# Fitting a nanobody to a helical face of S23 ribosomal protein

The binder covers a mostly helical surface of the S23 ribosomal protein from Bacteroidota. Charged and polar side chains near the start of the target chain lie beside leucines and tyrosines from near its end.

Target sequence: MQSFRDLNCWKEARVFRNLMFELSKSFPVEENYRLVDQLVRSSRGITAAIAEGHGRYHYQENIRYCRVARGSLEETLDHLITALDCRYIAQEQLENYEKHYNTILALLNGYISYLKKRKEN

Starting nanobody: EVQLVESGGGVVQPGGSLRLSCAASGFTFSSNTMYWYRQAAGIERELIASILSGGLKYYVDSVKGRFTISRDNSENTMYLQMNSLRAEDTGLYYCATIDLRNPIGPDVWGQGTLVTVSS

All structures and binding effects here are model predictions, and experiments might show otherwise. Numbering is sequential along each chain and follows no antibody scheme.

Each design modifies the working design, meaning the best so far. Substituted residues always belong to the binder, and the partners they touch belong to the target.

## CDR2 and CDR3 across the helices

Q: Leu56 rests against Asn96 and Tyr97, Tyr58 meets Asn18, and Asn102 and Gly105 make backbone hydrogen bonds to Asn8 and Asp6, respectively. Is combining L56M, Y58T, N102H and G105T a predicted downgrade?

A: Yes, a large one. No reliable binding arrangement emerges, and no single substitution can be blamed.

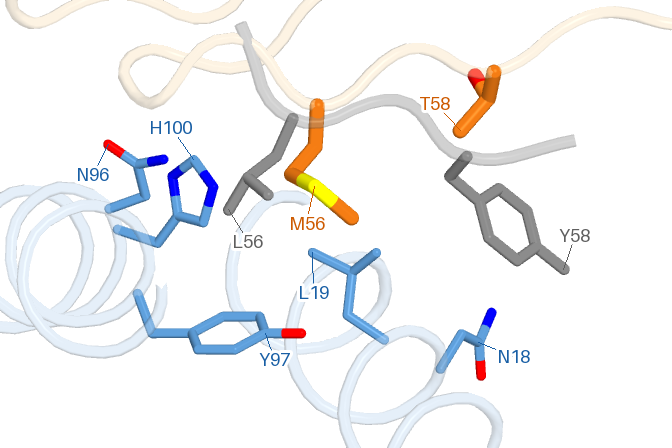
L56M and Y58T near target Asn18, Leu19, Asn96 and Tyr97, with old side chains gray, new ones orange and target residues blue. In every panel, a dashed line is a polar contact in that particular model; only those that persist from model to model count as bonds in the text.

Q: Ile98 lies against Asn8 and Glu12. What does I98S do to the modelled interaction?

A: Nothing notable, and the working design stays. Serine only grazes target Asn8 and Lys11, and binder Tyr35 loses its hydrogen bond to Glu12. New packing by binder Leu56 and Leu100 may compensate.

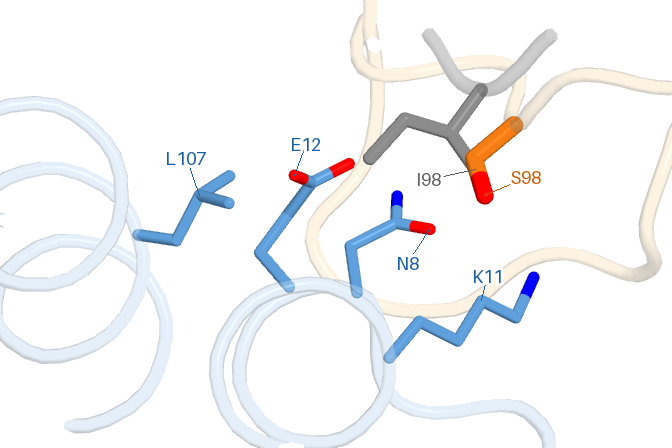
I98S beside target Asn8, Lys11, Glu12 and Leu107.

Q: Tyr58 leans on Asn18. With Y58W, is predicted binding increased, decreased or unchanged?

A: Increased, and Y58W joins the working design. Tryptophan keeps target Asn18 and also reaches Leu19, so its larger ring probably buries more nonpolar surface.

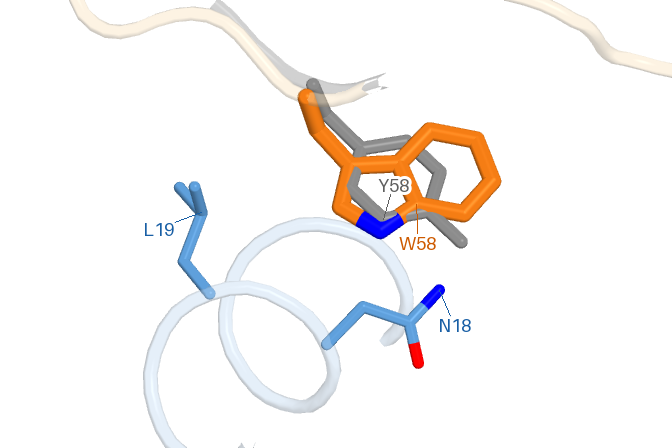
Y58W beside target Asn18 and Leu19.

Q: Asp107 sits against Lys11 in a salt bridge. Would D107T be a gain or a loss for predicted binding?

A: A gain, and it is carried forward. Threonine hydrogen-bonds to target Lys11. Binder Pro103 shifts from target Tyr114 to Gly110, while binder Ile104 and Gly105 lose contacts with Asp6. An exposed salt bridge can be worth little, so a neutral partner that sheds water more easily may suit this site.

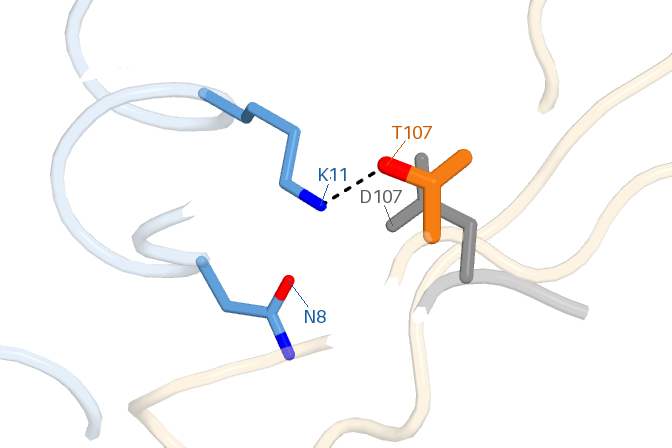
D107T beside target Asn8 and Lys11.

## Around target Glu12 and the tyrosine patch

Q: Thr33 hydrogen-bonds to Glu12 and Thr107 to Lys11, while Gly54 skims Asn96. Pro103 bonds to Asn8's backbone and contacts Leu107, Gly110 and Tyr111. Is combining T33A, G54L, P103L and T107I a computed downgrade?

A: Yes, a severe one. Binder Leu54 gains packing against target Asn96 and Lys99, but both threonine hydrogen bonds vanish, and binder Leu103 keeps only Asn8 and Gly110. Depriving charged residues of polar partners may contribute, though the effects cannot be separated.

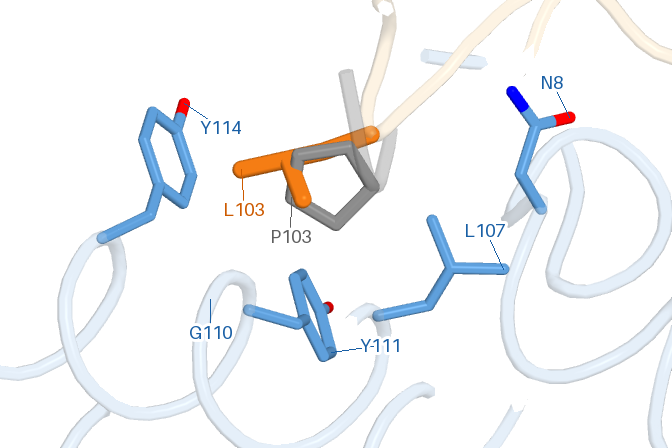
P103L among target Asn8, Leu107, Gly110, Tyr111 and Tyr114.

Q: Ile104 nestles against Leu7, Tyr111 and Tyr114. What does I104V do to the predicted interaction?

A: The interaction holds, and the working design keeps isoleucine. Valine loses target Leu7 but retains both tyrosines, suggesting that the extra carbon is dispensable.

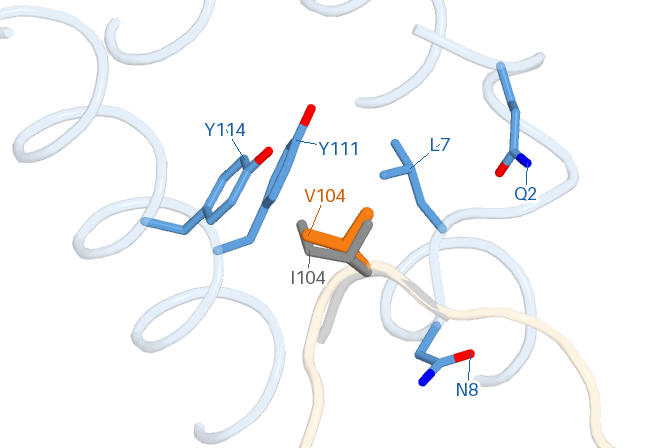
I104V near target Leu7, Tyr111 and Tyr114.

Q: Tyr35 hydrogen-bonds to Glu12 and covers Val15. Does Y35R leave computed binding increased, decreased or unchanged?

A: Decreased. Arginine forms a salt bridge with target Glu12 and bonds to Lys11's backbone, but leaves Val15, which binder Leu52 now touches. The polar gains may not repay losing the ring and partly burying a charge.

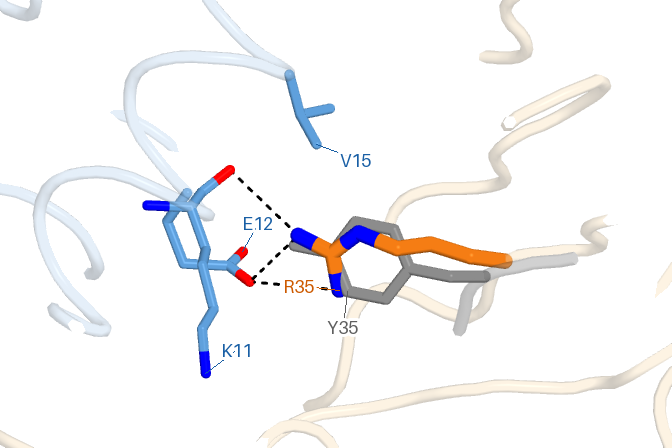
Y35R beside target Lys11, Glu12 and Val15.

Q: Asp99 bonds through its backbone to Asn8. Would D99N be a predicted gain or loss?

A: Neither, so it is not adopted. Asparagine makes the same backbone bond, which probably explains why the side chain's charge matters little.

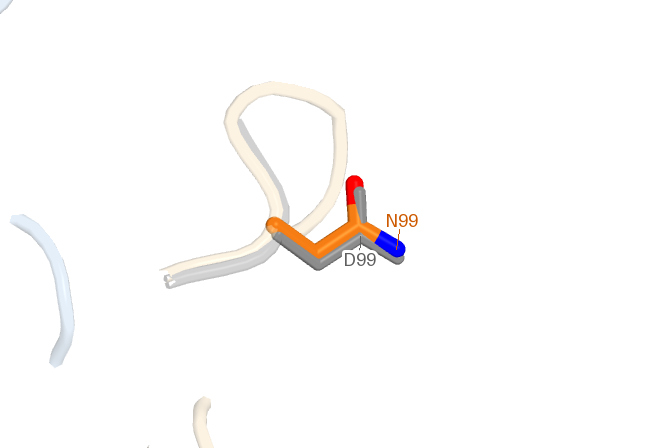
D99N, with no target residue near enough to draw.

Q: Tyr35 engages Glu12 and Val15, and Trp58 covers Asn18 and Leu19. Ile98 contacts Asn8, Lys11, Glu12 and Leu107, while Gly105 brushes Asp6 and Asn8. Should Y35K, W58S, I98R and G105H together count as a predicted downgrade?

A: Yes, by a wide margin. The model finds no convincing placement. Removing two aromatic rings and adding positive charge near target Lys11 are plausible causes.

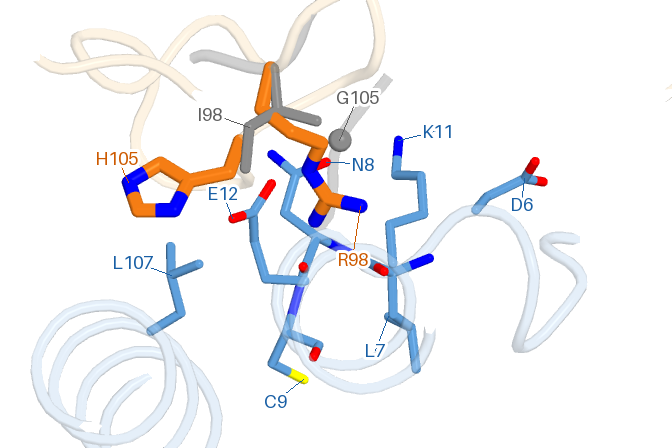
I98R and G105H overlaid on the working design's pose, near target Asp6, Asn8, Lys11 and Glu12.

## Target Asp6 to Lys11 and the CDR2 patch

Q: Leu52 touches Leu19 and His100, and Ile98 meets Asn8, Lys11, Glu12 and Leu107. Ile104 contacts Leu7, Tyr111 and Tyr114, while Pro106 skims Asn8 and Lys11. What do L52T, I98S, I104V and P106N together do to the modelled interaction?

A: They tighten it, and all four enter the working design. Binder Ser98 hydrogen-bonds to target Asn8 and Lys11. The backbone of binder Val104 bonds to Asn8, and that of binder Asn106 to Asp6, Asn8 and Lys11.

Binder Thr52 keeps target His100, Leu19 passes from binder positions 52 and 58 to Leu56, and binder Tyr35 loses its Glu12 bond. The new CDR3 network probably outweighs the losses. I98S and I104V are each about neutral alone, which points to the other substitutions or to cooperation.

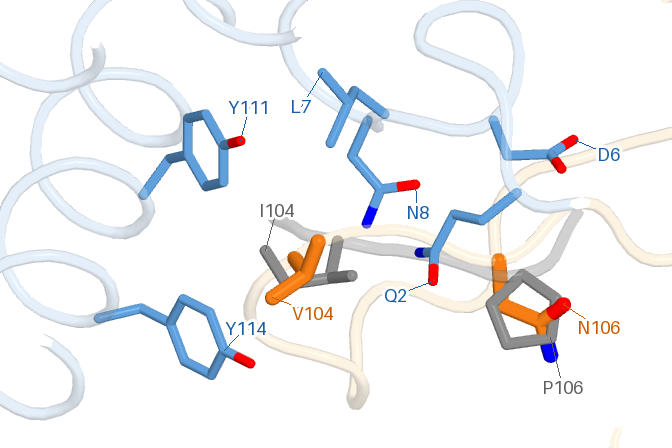
I104V and P106N near target Asp6, Asn8, Tyr111 and Tyr114.

Q: Leu56 fits among Leu19, Asn96 and Tyr97. Is predicted binding increased, decreased or unchanged by L56V?

A: Sharply decreased. Valine keeps the same partners, so the local contacts do not explain it. Elsewhere, binder Glu44, Leu47 and Trp58 lose target Arg5, Arg14 and Asn18, respectively. Perhaps the shorter side chain makes the nanobody tilt.

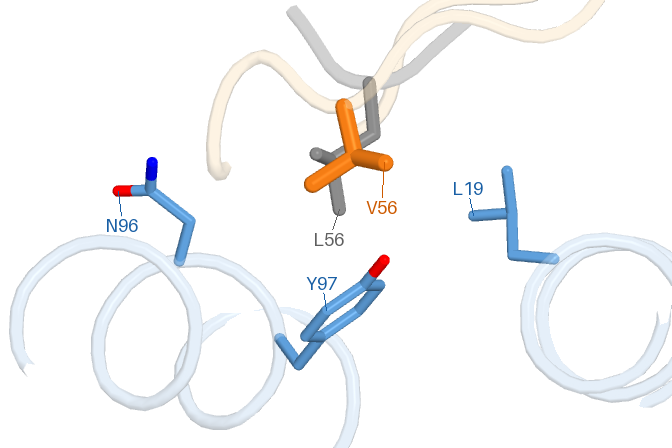
L56V among target Leu19, Asn96 and Tyr97.

Q: Ser98 hydrogen-bonds to Asn8 and Lys11. Would S98P be a gain or a loss for computed binding?

A: A heavy loss. Both bonds disappear, as do backbone bonds from binder Val104 and Asn106 to target Asn8. Since isoleucine is tolerated here in earlier designs, proline's backbone constraint probably matters beyond the missing hydroxyl.

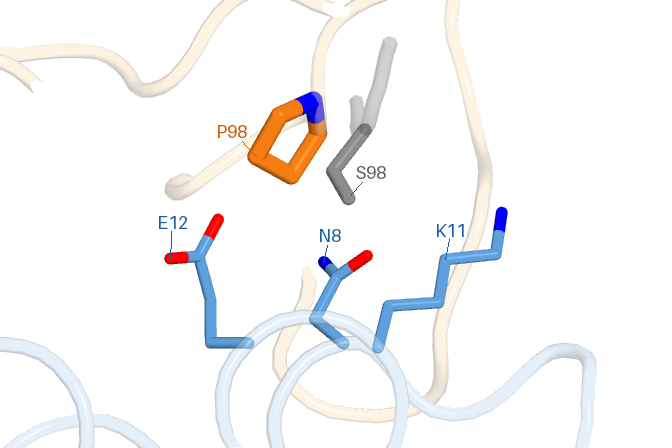
S98P beside target Asn8, Lys11 and Glu12.

Q: Gly105 lightly contacts Asp6, Leu7 and Asn8. Is G105Y a predicted downgrade from the working design?

A: Yes, a large one. Tyrosine lies against target Gln2, Asp6 and Leu7 and hydrogen-bonds to His54, but binder Asn106 loses its bonds to Asn8 and Lys11. The added bulk seems to disturb the neighboring backbone.

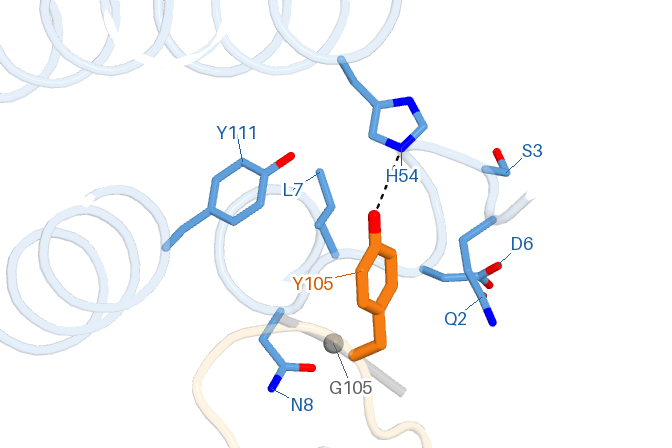
G105Y near target Gln2, Asp6, Leu7 and His54.

Q: Trp58 now rests on Asn18. What does W58N do to the computed interaction?

A: It loosens it. Asparagine still touches target Asn18, but framework contacts with target Arg5 and Arg14 disappear, and a backbone bond to Asn8 moves from binder Val104 to Pro103. A broad ring may help set the nanobody's angle.

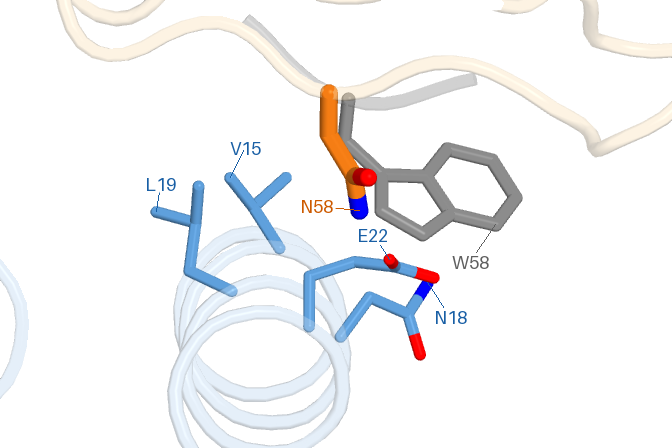
W58N near target Val15, Asn18, Leu19 and Glu22.

Q: Ser98, Val104, Asn106 and Thr107 share a hydrogen-bond network with Asp6, Asn8 and Lys11. With S98I, V104I, N106D and T107A, is predicted binding increased, decreased or unchanged?

A: Decreased. The isoleucines supply packing without those bonds, binder Asp106 has no stable partner, and Ala107 scarcely reaches target Lys11. Losing the network is the likely cost, although no substitution is isolated.

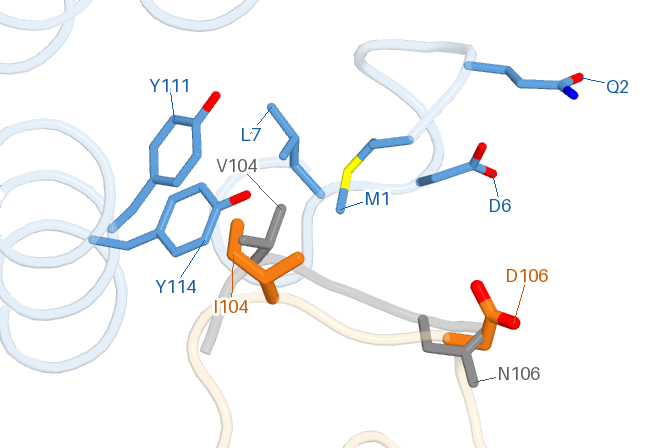
V104I and N106D near target Met1, Asp6, Tyr111 and Tyr114.

Q: Ser53 just reaches Lys99. Would S53T be a modelled gain or loss?

A: Neither, and serine stays. Threonine is equally peripheral, which probably leaves room for its methyl group. Binder Glu44 loses its salt bridge to target Arg5, and binder Asn106 its bond to Asn8, without evident cost.

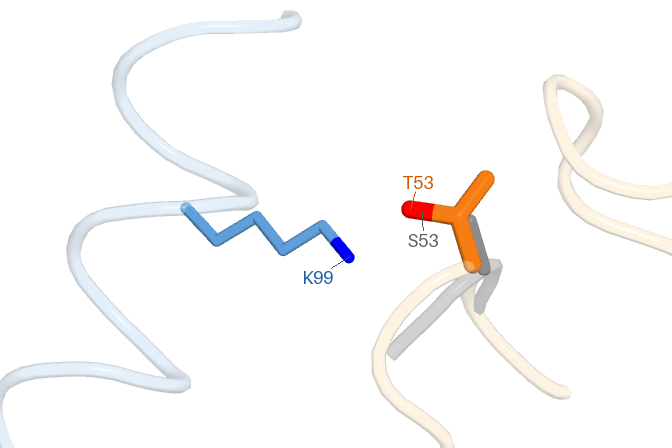
S53T beside target Lys99.

## The CDR3 loop

Q: Leu100 grazes Asn8 and Leu107, while Arg101 has no consistent partner. Val104 bonds to Asn8's backbone and meets Tyr111 and Tyr114, and Thr107 bonds to Asp6 and Lys11. Is combining L100Y, R101Y, V104P and T107N a predicted downgrade?

A: Yes, a steep one, with no dependable structure for the complex. Proline cannot donate a backbone hydrogen bond, which could break the pairing with target Asn8, but the other substitutions may also contribute.

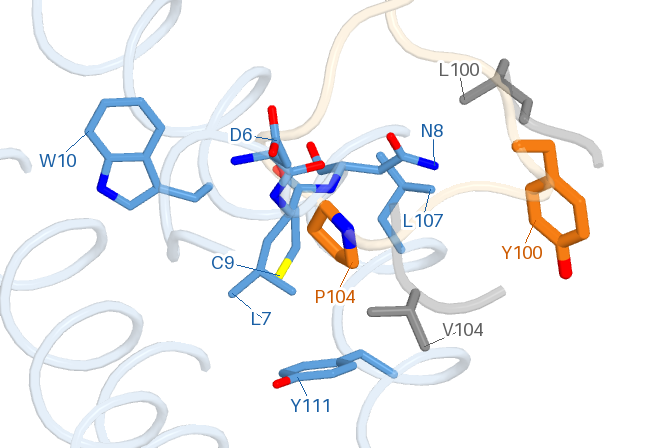
V104P and L100Y overlaid on the working design's pose, near target Asn8, Leu107 and Tyr111.

Q: Gly105 sits lightly against Asp6, Leu7 and Asn8. What does G105E do to the modelled interaction?

A: It loosens it greatly. Glutamate contacts target Gln2, Asp6 and Leu7, bringing like charges together at Asp6, and binder Asn106 loses its Lys11 bond. Because uncharged tyrosine also fares badly, repulsion probably adds to a problem of space or backbone shape.

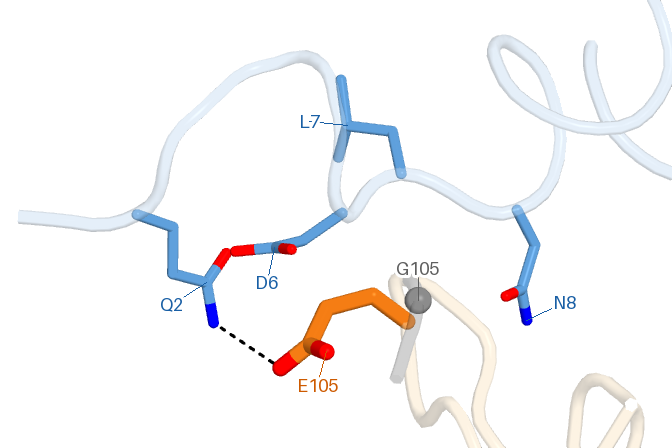
G105E beside target Gln2, Asp6, Leu7 and Asn8.

Q: Trp58 meets Asn18, and Pro103 skims Gly110, Tyr111 and Tyr114. Gly105 brushes Asp6 through Asn8, while Asn106 bonds to Asp6, Asn8 and Lys11. Do W58H, P103H, G105L and N106Q together leave predicted binding increased, decreased or unchanged?

A: Greatly decreased. The binder's placement is too uncertain for contacts to explain it. Replacing Gly105 is a reasonable suspect, given the single substitutions there.

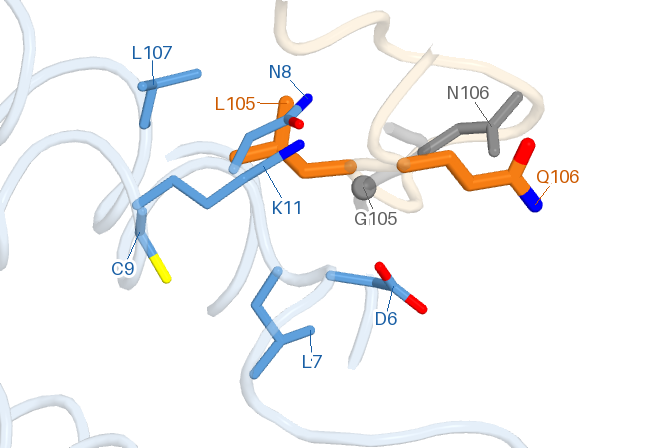
G105L and N106Q overlaid on the working design's pose, near target Asp6, Asn8 and Lys11.

## The whole interface

The best design carries L52T, Y58W, I98S, I104V, P106N and D107T. It is predicted to be far better than the start, with a confidently modelled interface.

Final sequence: EVQLVESGGGVVQPGGSLRLSCAASGFTFSSNTMYWYRQAAGIERELIASITSGGLKWYVDSVKGRFTISRDNSENTMYLQMNSLRAEDTGLYYCATSDLRNPVGNTVWGQGTLVTVSS

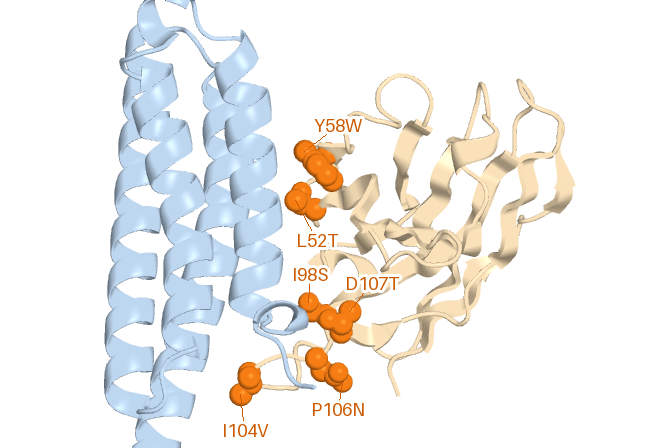
The final complex, with the target pale blue, the binder pale orange and side chains that differ from the start as orange spheres.

The predictions favor a CDR3 whose backbone hydrogen-bonds along target Asp6, Asn8 and Lys11. On the binder, that goes with neutral polar Ser98, Asn106 and Thr107, glycine at 105, and valine or isoleucine at 104 against target Tyr111 and Tyr114.

In CDR2, they favor leucine at 56 against target Leu19, Asn96 and Tyr97, and a large aromatic at 58 over Asn18. Binder Thr33 supplies a hydroxyl for target Glu12, and binder Tyr35 a ring for Val15. Conservative substitutions at binder positions 53 and 99 make little difference.

The predictions argue against proline at binder position 98, arginine at 35, smaller side chains at 56 or 58, and bulk or negative charge at 105, even where a substitution adds contacts of its own.